User: Which surface of this DUF7674 family protein from Enterobacterales does the nanobody cover?

Target: MKNSTTNYIRVFTEKSEYIKNAVNICLEYWSPEEAPLILLFASIGKALANQFDELSDTERELLFQHVEDGMLSNDDDLATAVATGLVESIVNASNGNDELWRRIEKKLGSESQKHAIAWRNFGQ

Starting nanobody: QVQLVETGGGLVQPGGSLRLSCTASGFTLSPFYSTWYRQAPGKQRELVAVIFPASGATNYTDSVRGRFTISRDNTKNMVYLQMNSLKPEDTAVYYCNVSRVDSWGQGTQVTVSS

Modelled complex:
Amino acid sequence: MKNSTTNYIRVFTEKSEYIKNAVNICLEYWSPEEAPLILLFASIGKALANQFDELSDTERELLFQHVEDGMLSNDDDLATAVATGLVESIVNASNGNDELWRRIEKKLGSESQKHAIAWRNFGQ
Amino acid sequence: QVQLVETGGGLVQPGGSLRLSCTASGFTLSPFYSTWYRQAPGKQRELVAVIFPASGATNYTDSVRGRFTISRDNTKNMVYLQMNSLKPEDTAVYYCNVSRVDSWGQGTQVTVSS
Repeated sequence: MKNSTTNYIRVFTEKSEYIKNAVNICLEYWSPEEAPLILLFASIGKALANQFDELSDTERELLFQHVEDGMLSNDDDLATAVATGLVESIVNASNGNDELWRRIEKKLGSESQKHAIAWRNFGQ
Repeated sequence: QVQLVETGGGLVQPGGSLRLSCTASGFTLSPFYSTWYRQAPGKQRELVAVIFPASGATNYTDSVRGRFTISRDNTKNMVYLQMNSLKPEDTAVYYCNVSRVDSWGQGTQVTVSS
């Protein structure tokens, strides 16, 4: 795994023990093989959505801006893992809970929001 | 400069086929979902097809499902729409779009007529 991708993931795991545990569970499941990057990022997105209401408003702002930074990354593999793994899994985790989705939608950055809305409406 | 250019339109008889191409420049397709829309005279622009990155998940409006196939080639930075079993009601200007781009290209005219 590239240093840039490792550093990107570390921002999440340093800010949230819940996300750190989700990442570790995914890595352990695949060990001794490398976890597929999109699935690892799906674990992060699911964890972020599941703990959404437990986060402070400041934590939400920081973590969701970090998602947006990943969407805009010049590293195509990283940006793809964020879009397809992380953002799509946030949408999937909010299925059946329209109130949660509405609150998440308001925190998504511009590129994240476009992808999430399209996935919600047409991707499932 | 970020740009999308549609090509491949033309005049075709009912039951015929066309393949539309969309060339992206100034950015890479790979992280972003891609769409085809169409606009018939006097009608609003409507979604035709969507393809998602990596997973390759697709969706279509009901009137084209089973006849049209959206695809993409990240190596060539292109999006395609294969159009089979064309009908007169498919006559429209076809536009591609990619989520990274907030503007529309010129489109490509498809005319299905005897």

Advisor: It covers a helical surface. The binder's CDR1 loop reaches target Asp76, Ala79 and His115, CDR2 lies over target Thr84, Trp119 and Phe122, and CDR3 meets target Lys114. Numbering runs sequentially along each chain, without an antibody scheme. All structures and outcomes here are computed, and none is confirmed by experiment.

User: Call the best design so far the template. What happens with binder Tyr33 to Phe, Ala54 to Val and Ala57 to Ile?

Advisor: On the target, Tyr33 rests against His115 and Ala118, Ala54 against Thr84, and Ala57 against Trp119. Predicted affinity rises, and this mutant becomes the template. Those contacts persist, while Phe33 adds target Lys114, Val54 adds Ile38 and Ile57 adds Gly123. Binder Pro53 loses a backbone hydrogen bond to target Thr84, and binder Asp102 nears the target's like-charged Glu111. Broader nonpolar packing probably outweighs these costs, though no single swap can be credited.

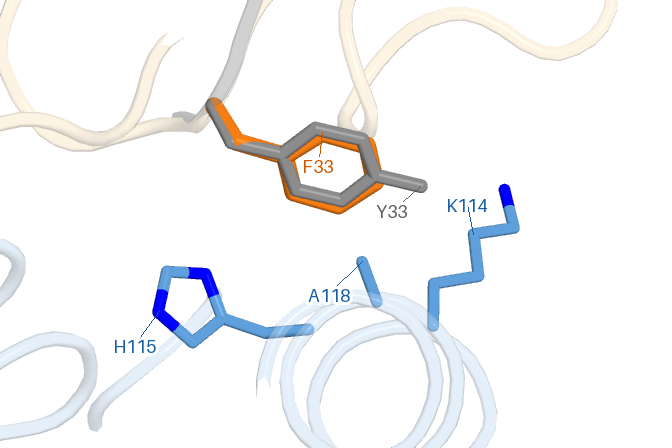
Tyr33 to Phe beside target Lys114, His115 and Ala118, with the old side chain gray, the new one orange and target residues blue. These views use one predicted model apiece and draw its polar contacts as dashes; the text counts only contacts that most of the models share.

User: And Thr28 to His?

Advisor: Thr28 leans on target Asp76. The mutant is more likely to bind, by the model, so His28 stays. It keeps that contact and adds a hydrogen bond to the carboxylate, which plausibly explains the gain.

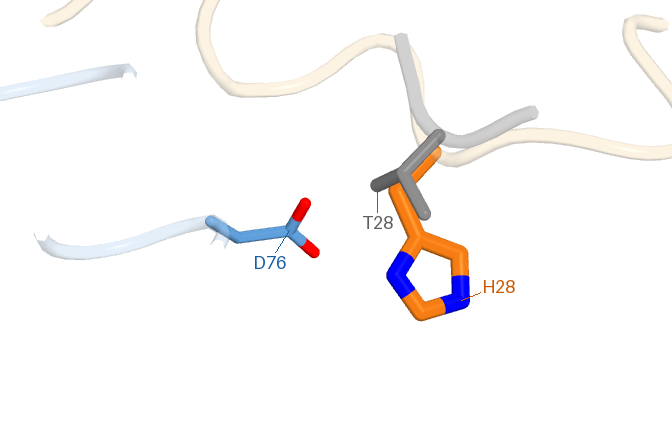
Thr28 to His beside target Asp76.

User: What about Ser30 to Arg?

Advisor: Ser30 only grazes target Asp76. The swap is predicted to be helpful and joins the template. Arg30 forms a salt bridge with target Asp77, although binder Pro31 slips off target Thr80. A long, positive side chain seems to suit this acidic patch.

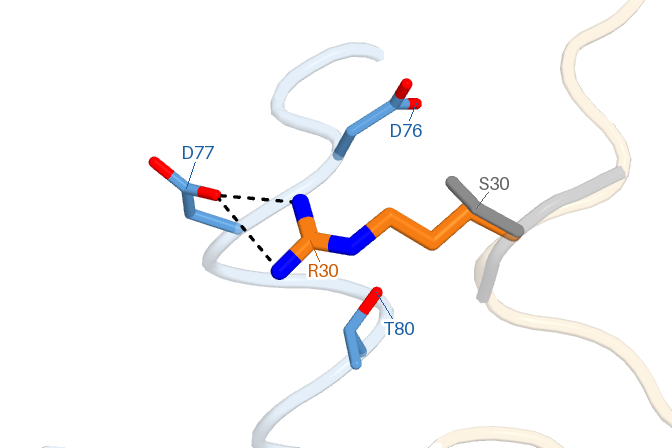
Ser30 to Arg with target Asp76, Asp77 and Thr80.

User: Phe32 to Leu with Phe52 to Gly?

Advisor: Phe32 brushes target Met71, while Phe52 nestles among target Ala118, Trp119, Phe122 and Gly123. Predicted affinity falls sharply, and the model cannot place the binder reliably. Losing the central ring at 52 is the likelier cause, but neither swap is isolated.

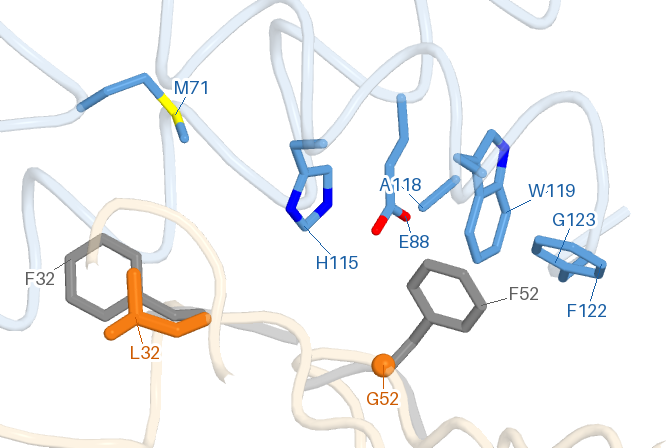
Phe52 to Gly and Phe32 to Leu, laid onto the template's pose near target Met71, Trp119 and Phe122.

User: Leu29 to Ile with Ser55 to Tyr?

Advisor: Leu29 has no consistent partner, and Ser55 hardly reaches target Trp119. Predicted affinity rises, and both swaps carry forward. Tyr55 lies against target Ile38 and Thr84, taking over the Ile38 contact from binder Val54. Binder Arg30 and Pro31 also settle against target Asp76 and Thr80, respectively. The new ring probably fills spare space, though Ile29, still without a partner, could help indirectly.

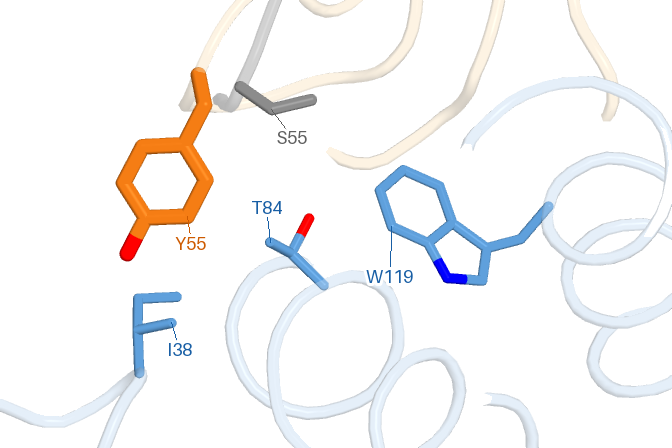
Ser55 to Tyr with target Ile38, Thr84 and Trp119.

User: How does Asn59 to Tyr fare?

Advisor: Asn59 touches target Phe122 and hydrogen-bonds to its backbone. Predicted affinity is about level, so the template stands. Tyr59 keeps the packing without the bond, and its larger surface may make up the difference.

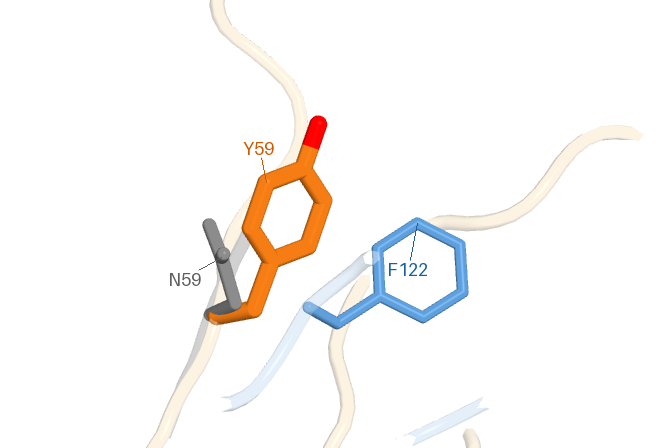
Asn59 to Tyr beside target Phe122.

User: Phe33 to Ala with Asp102 to Glu?

Advisor: Phe33 covers target Lys114, His115 and Ala118, and Asp102 forms a salt bridge with that lysine, near target Glu111. This mutant is far less likely to bind, by the model, and has no dependable pose. Removing the ring probably leaves a hollow, though the longer acid may contribute.

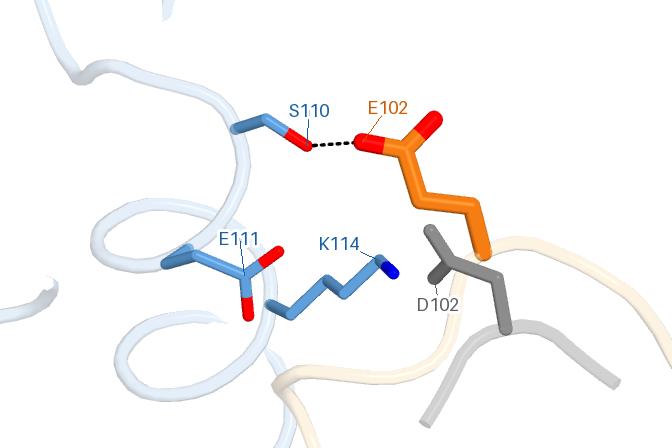
Asp102 to Glu with target Ser110, Glu111 and Lys114.

User: What does Ser99 to Pro do?

Advisor: Ser99 makes a backbone hydrogen bond to target Lys114. The swap is predicted to be harmful. Pro99 merely skims target Glu111 and Lys114, while binder Phe32 gains contact with target Met71, and binder Arg100 bonds to the backbone of target Met71 and Leu72. Proline may reshape the loop, with the lost bond outweighing those gains.

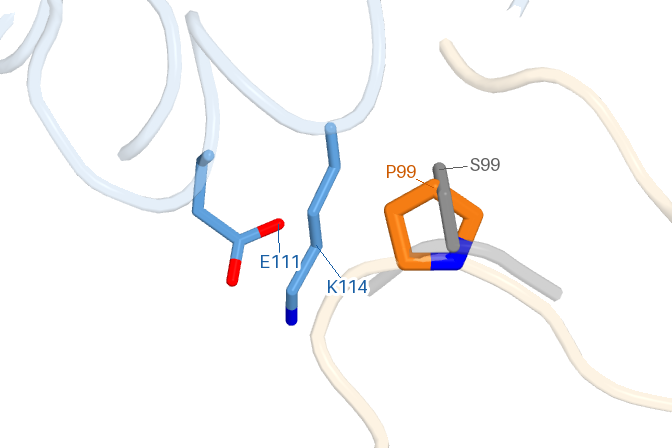
Ser99 to Pro beside target Glu111 and Lys114.

User: Phe33 to Trp, Tyr55 to Phe and Asp102 to Glu together?

Advisor: On the target, Phe33 meets Lys114, His115 and Ala118, Tyr55 meets Ile38 and Thr84, and Asp102 pairs with Lys114. Predicted affinity falls steeply, leaving no trustworthy contacts to read. Tryptophan may be too bulky, but Glu102 is shared with the Ala33 mutant and remains a suspect.

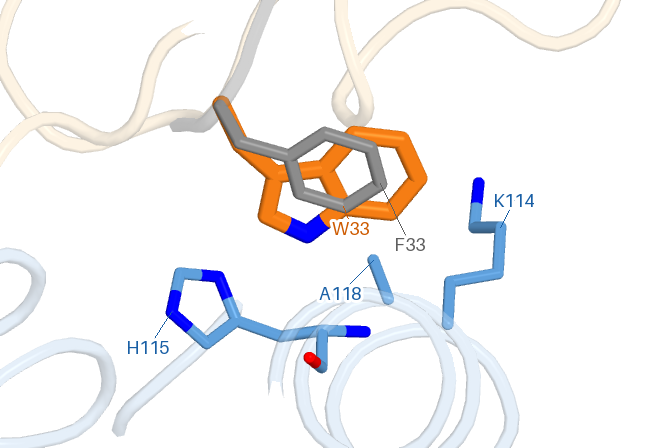
Phe33 to Trp, laid onto the template's pose beside target Lys114, His115 and Ala118.

User: Pro53 to Phe with Asn59 to Gln?

Advisor: Pro53 sits against target His115, and Asn59 bonds to the backbone of target Phe122. The pair is predicted to be very harmful, and the binder's placement becomes uncertain. Since position 59 accepts tyrosine, I suspect the loss of a proline that shapes CDR2.

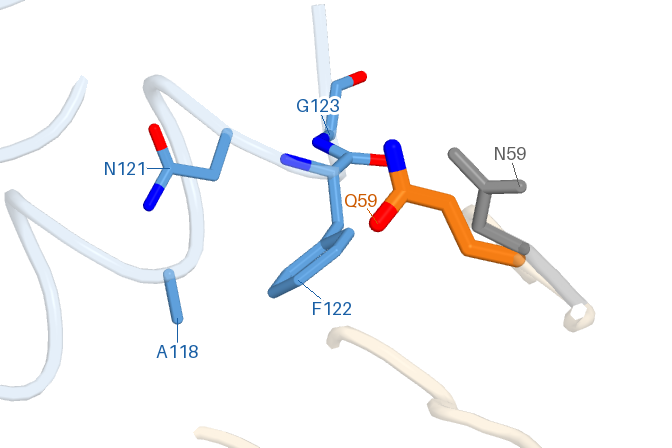
Asn59 to Gln, overlaid on the template's pose near target Asn121, Phe122 and Gly123.

User: And Asn59 to Trp?

Advisor: Asn59 has its hydrogen bond and packing at target Phe122. The swap is predicted to be harmless but no real help, so Asn59 stays. Like tyrosine, Trp59 keeps only the packing, apparently an even trade of bond for surface.

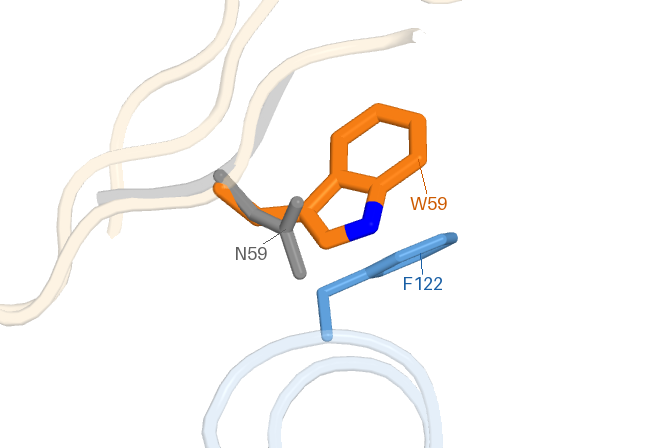
Asn59 to Trp beside target Phe122.

User: Tyr55 to His with Arg100 to Lys?

Advisor: Tyr55 covers target Ile38 and Thr84, while Arg100 lightly touches target Leu72, Glu111 and Lys114. By the model, this mutant is less likely to bind. His55 instead contacts target Trp119 and hydrogen-bonds to target Glu88, and Lys100 just grazes Glu111. The polar bond may not repay the lost packing, though either swap could matter.

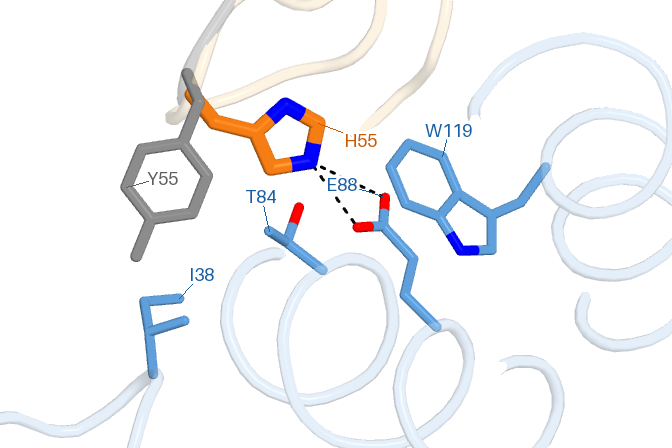
Tyr55 to His with target Ile38, Thr84, Glu88 and Trp119.

User: What about Ser99 to Arg?

Advisor: Ser99 holds target Lys114 through a backbone hydrogen bond. Predicted affinity falls. Arg99 gains a salt bridge to target Glu111 but lies against the positive Lys114, and the bond disappears. Proline loses it too, suggesting a shared cause, perhaps compounded here by repulsion.

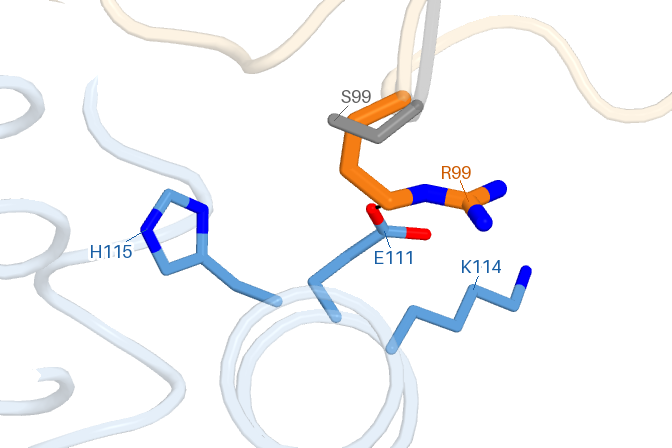
Ser99 to Arg with target Glu111, Lys114 and His115.

User: Pro31 to Phe with Pro53 to Gly?

Advisor: Pro31 tucks against target Asp76, Ala79 and Thr80, and Pro53 against target His115. Binding becomes much less likely, by the model, with no convincing arrangement of the complex. Replacing both prolines may loosen the loops, and the new ring may not fit.

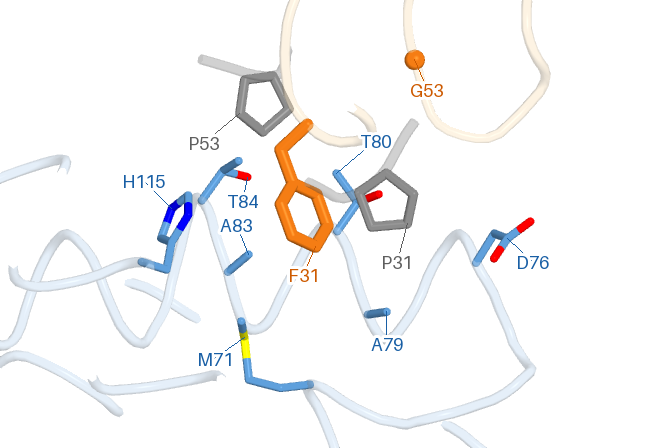
Pro31 to Phe and Pro53 to Gly with target Asp76, Ala79, Thr80 and His115.

User: Phe52 to Trp alone?

Advisor: Phe52 contacts target Ala118, Trp119, Phe122 and Gly123. Predicted affinity drops. Trp52 gains target His115 but loses Phe122. Binder Val50 and Asn59 also leave Phe122, and binder Ile57 leaves Gly123, so the larger ring seems to pry its neighbors off the target.

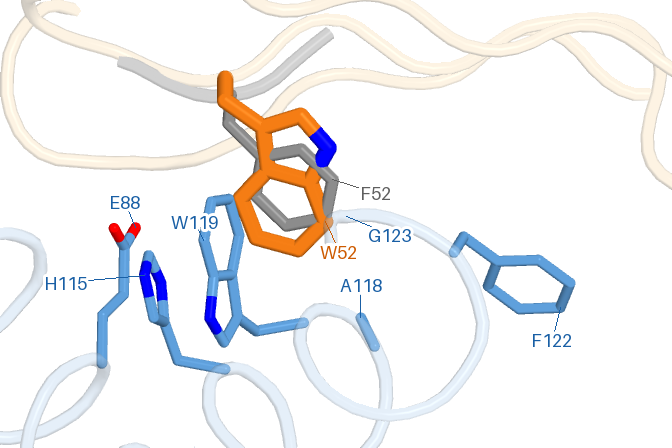
Phe52 to Trp among target His115, Ala118, Trp119, Phe122 and Gly123.

User: Phe33 to Met, Phe52 to Ser and Tyr55 to Leu?

Advisor: Both phenylalanines line the target helix around Ala118, and Tyr55 reaches target Ile38 and Thr84. The combination is predicted to be severely harmful, and no reliable pose emerges. Stripping these rings probably dismantles the central packing, though their shares cannot be separated.

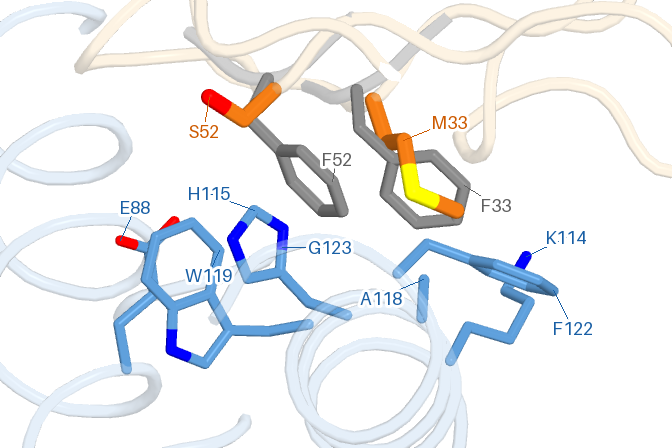
Phe52 to Ser and Phe33 to Met, laid onto the template's pose near target His115, Ala118, Trp119 and Phe122.

User: Pro31 to Arg with Asn59 to Thr?

Advisor: Pro31 rests on target Asp76, Ala79 and Thr80, and Asn59 on target Phe122. Predicted affinity falls. Thr59 preserves the hydrogen bond and packing, while Arg31 leaves Asp76 and bonds to the backbone of target Met71 and Ser73. Among other shifts, binder Arg30 gains a salt bridge to Asp76 as binder His28 loses hold of it. That loss may matter, but such mixed changes give no clear explanation.

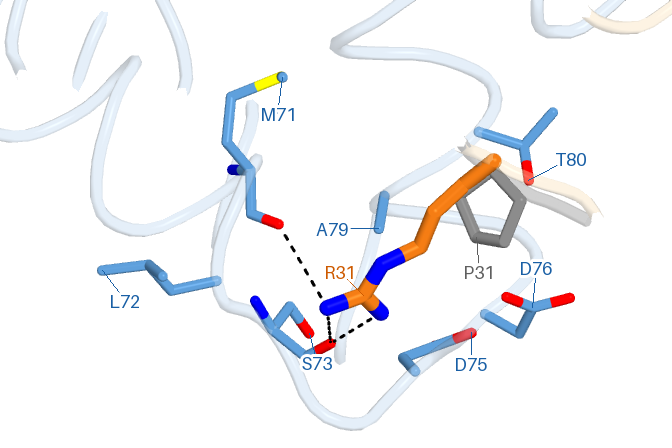
Pro31 to Arg with target Met71, Ser73, Asp76, Ala79 and Thr80.

User: Phe52 to Lys, Tyr55 to Leu and Asp102 to Thr?

Advisor: On the target, Phe52 sits by Trp119 and Phe122, Tyr55 by Ile38 and Thr84, and Asp102 by Lys114. The mutant is far less likely to bind, by the model, and its position is unresolved. A charge in the nonpolar center and removal of the salt-bridging acid could both contribute.

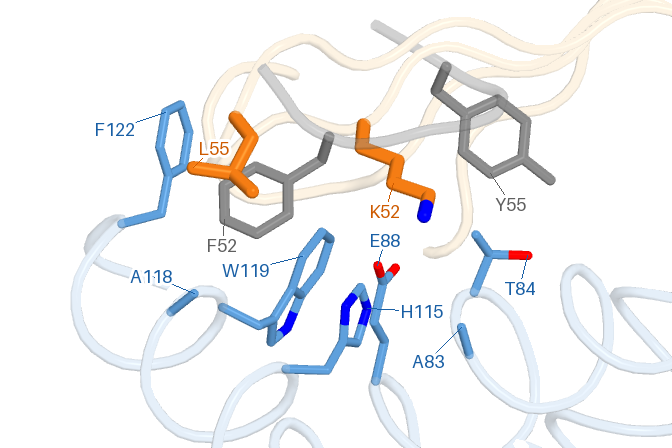
Phe52 to Lys and Tyr55 to Leu with target Thr84, Ala118, Trp119 and Phe122.

User: Phe33 to Lys with Tyr55 to Lys?

Advisor: Phe33 lies against target Lys114, His115 and Ala118, and Tyr55 against target Ile38 and Thr84. Predicted affinity plunges, with no credible pose. Flexible, charged chains probably replace flat rings poorly, and target Lys114 may repel binder Lys33.

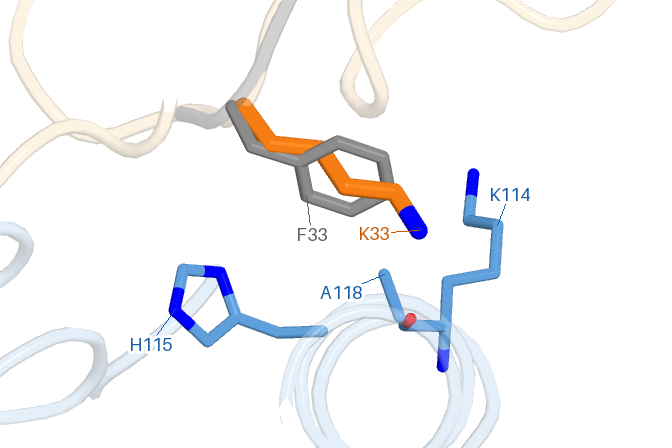
Phe33 to Lys, overlaid on the template's pose beside target Lys114, His115 and Ala118.

User: Which design comes out best?

Advisor: It is this template: QVQLVETGGGLVQPGGSLRLSCTASGFHIRPFFSTWYRQAPGKQRELVAVIFPVYGITNYTDSVRGRFTISRDNTKNMVYLQMNSLKPEDTAVYYCNVSRVDSWGQGTQVTVSS

It carries Thr28 to His, Leu29 to Ile, Ser30 to Arg, Tyr33 to Phe, Ala54 to Val, Ser55 to Tyr and Ala57 to Ile. Its interface is confidently modelled, and its predicted affinity is far above the starting nanobody's.

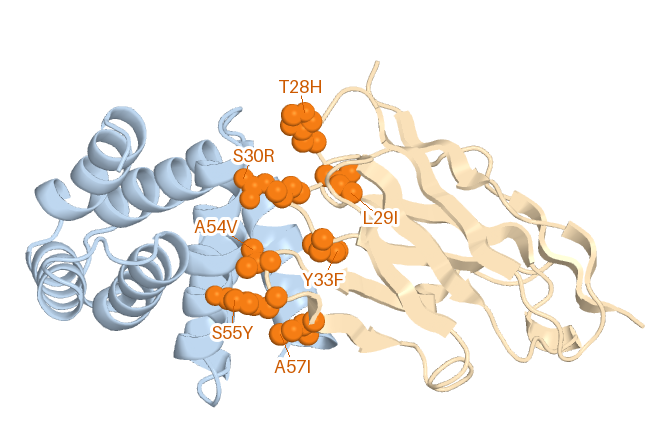
The whole final complex, with the target pale blue, the binder pale orange and side chains that differ from the start as orange spheres.

User: What does this target want from a binder?

Advisor: The predictions favor a closely fitted aromatic center, with binder Phe33 and Phe52 along the target helix from Lys114 to Gly123, and binder Tyr55 over target Ile38 and Thr84. Nonpolar binder residues Leu47, Val50, Val54 and Ile57 extend that packing.

At the edges, they favor polar partners: a hydrogen-bonding His28 and a positive Arg30 for the target's Asp76 and Asp77, and Ser99's backbone bond and Asp102's charge for target Lys114. Binder position 59 accepts asparagine or a large aromatic ring.

They argue against tryptophan at binder position 52 and proline or arginine at 99. Shrinking or charging the central rings, enlarging Phe33, and replacing binder Pro31, Pro53 or Asp102 also look risky, though that evidence comes only from combined swaps.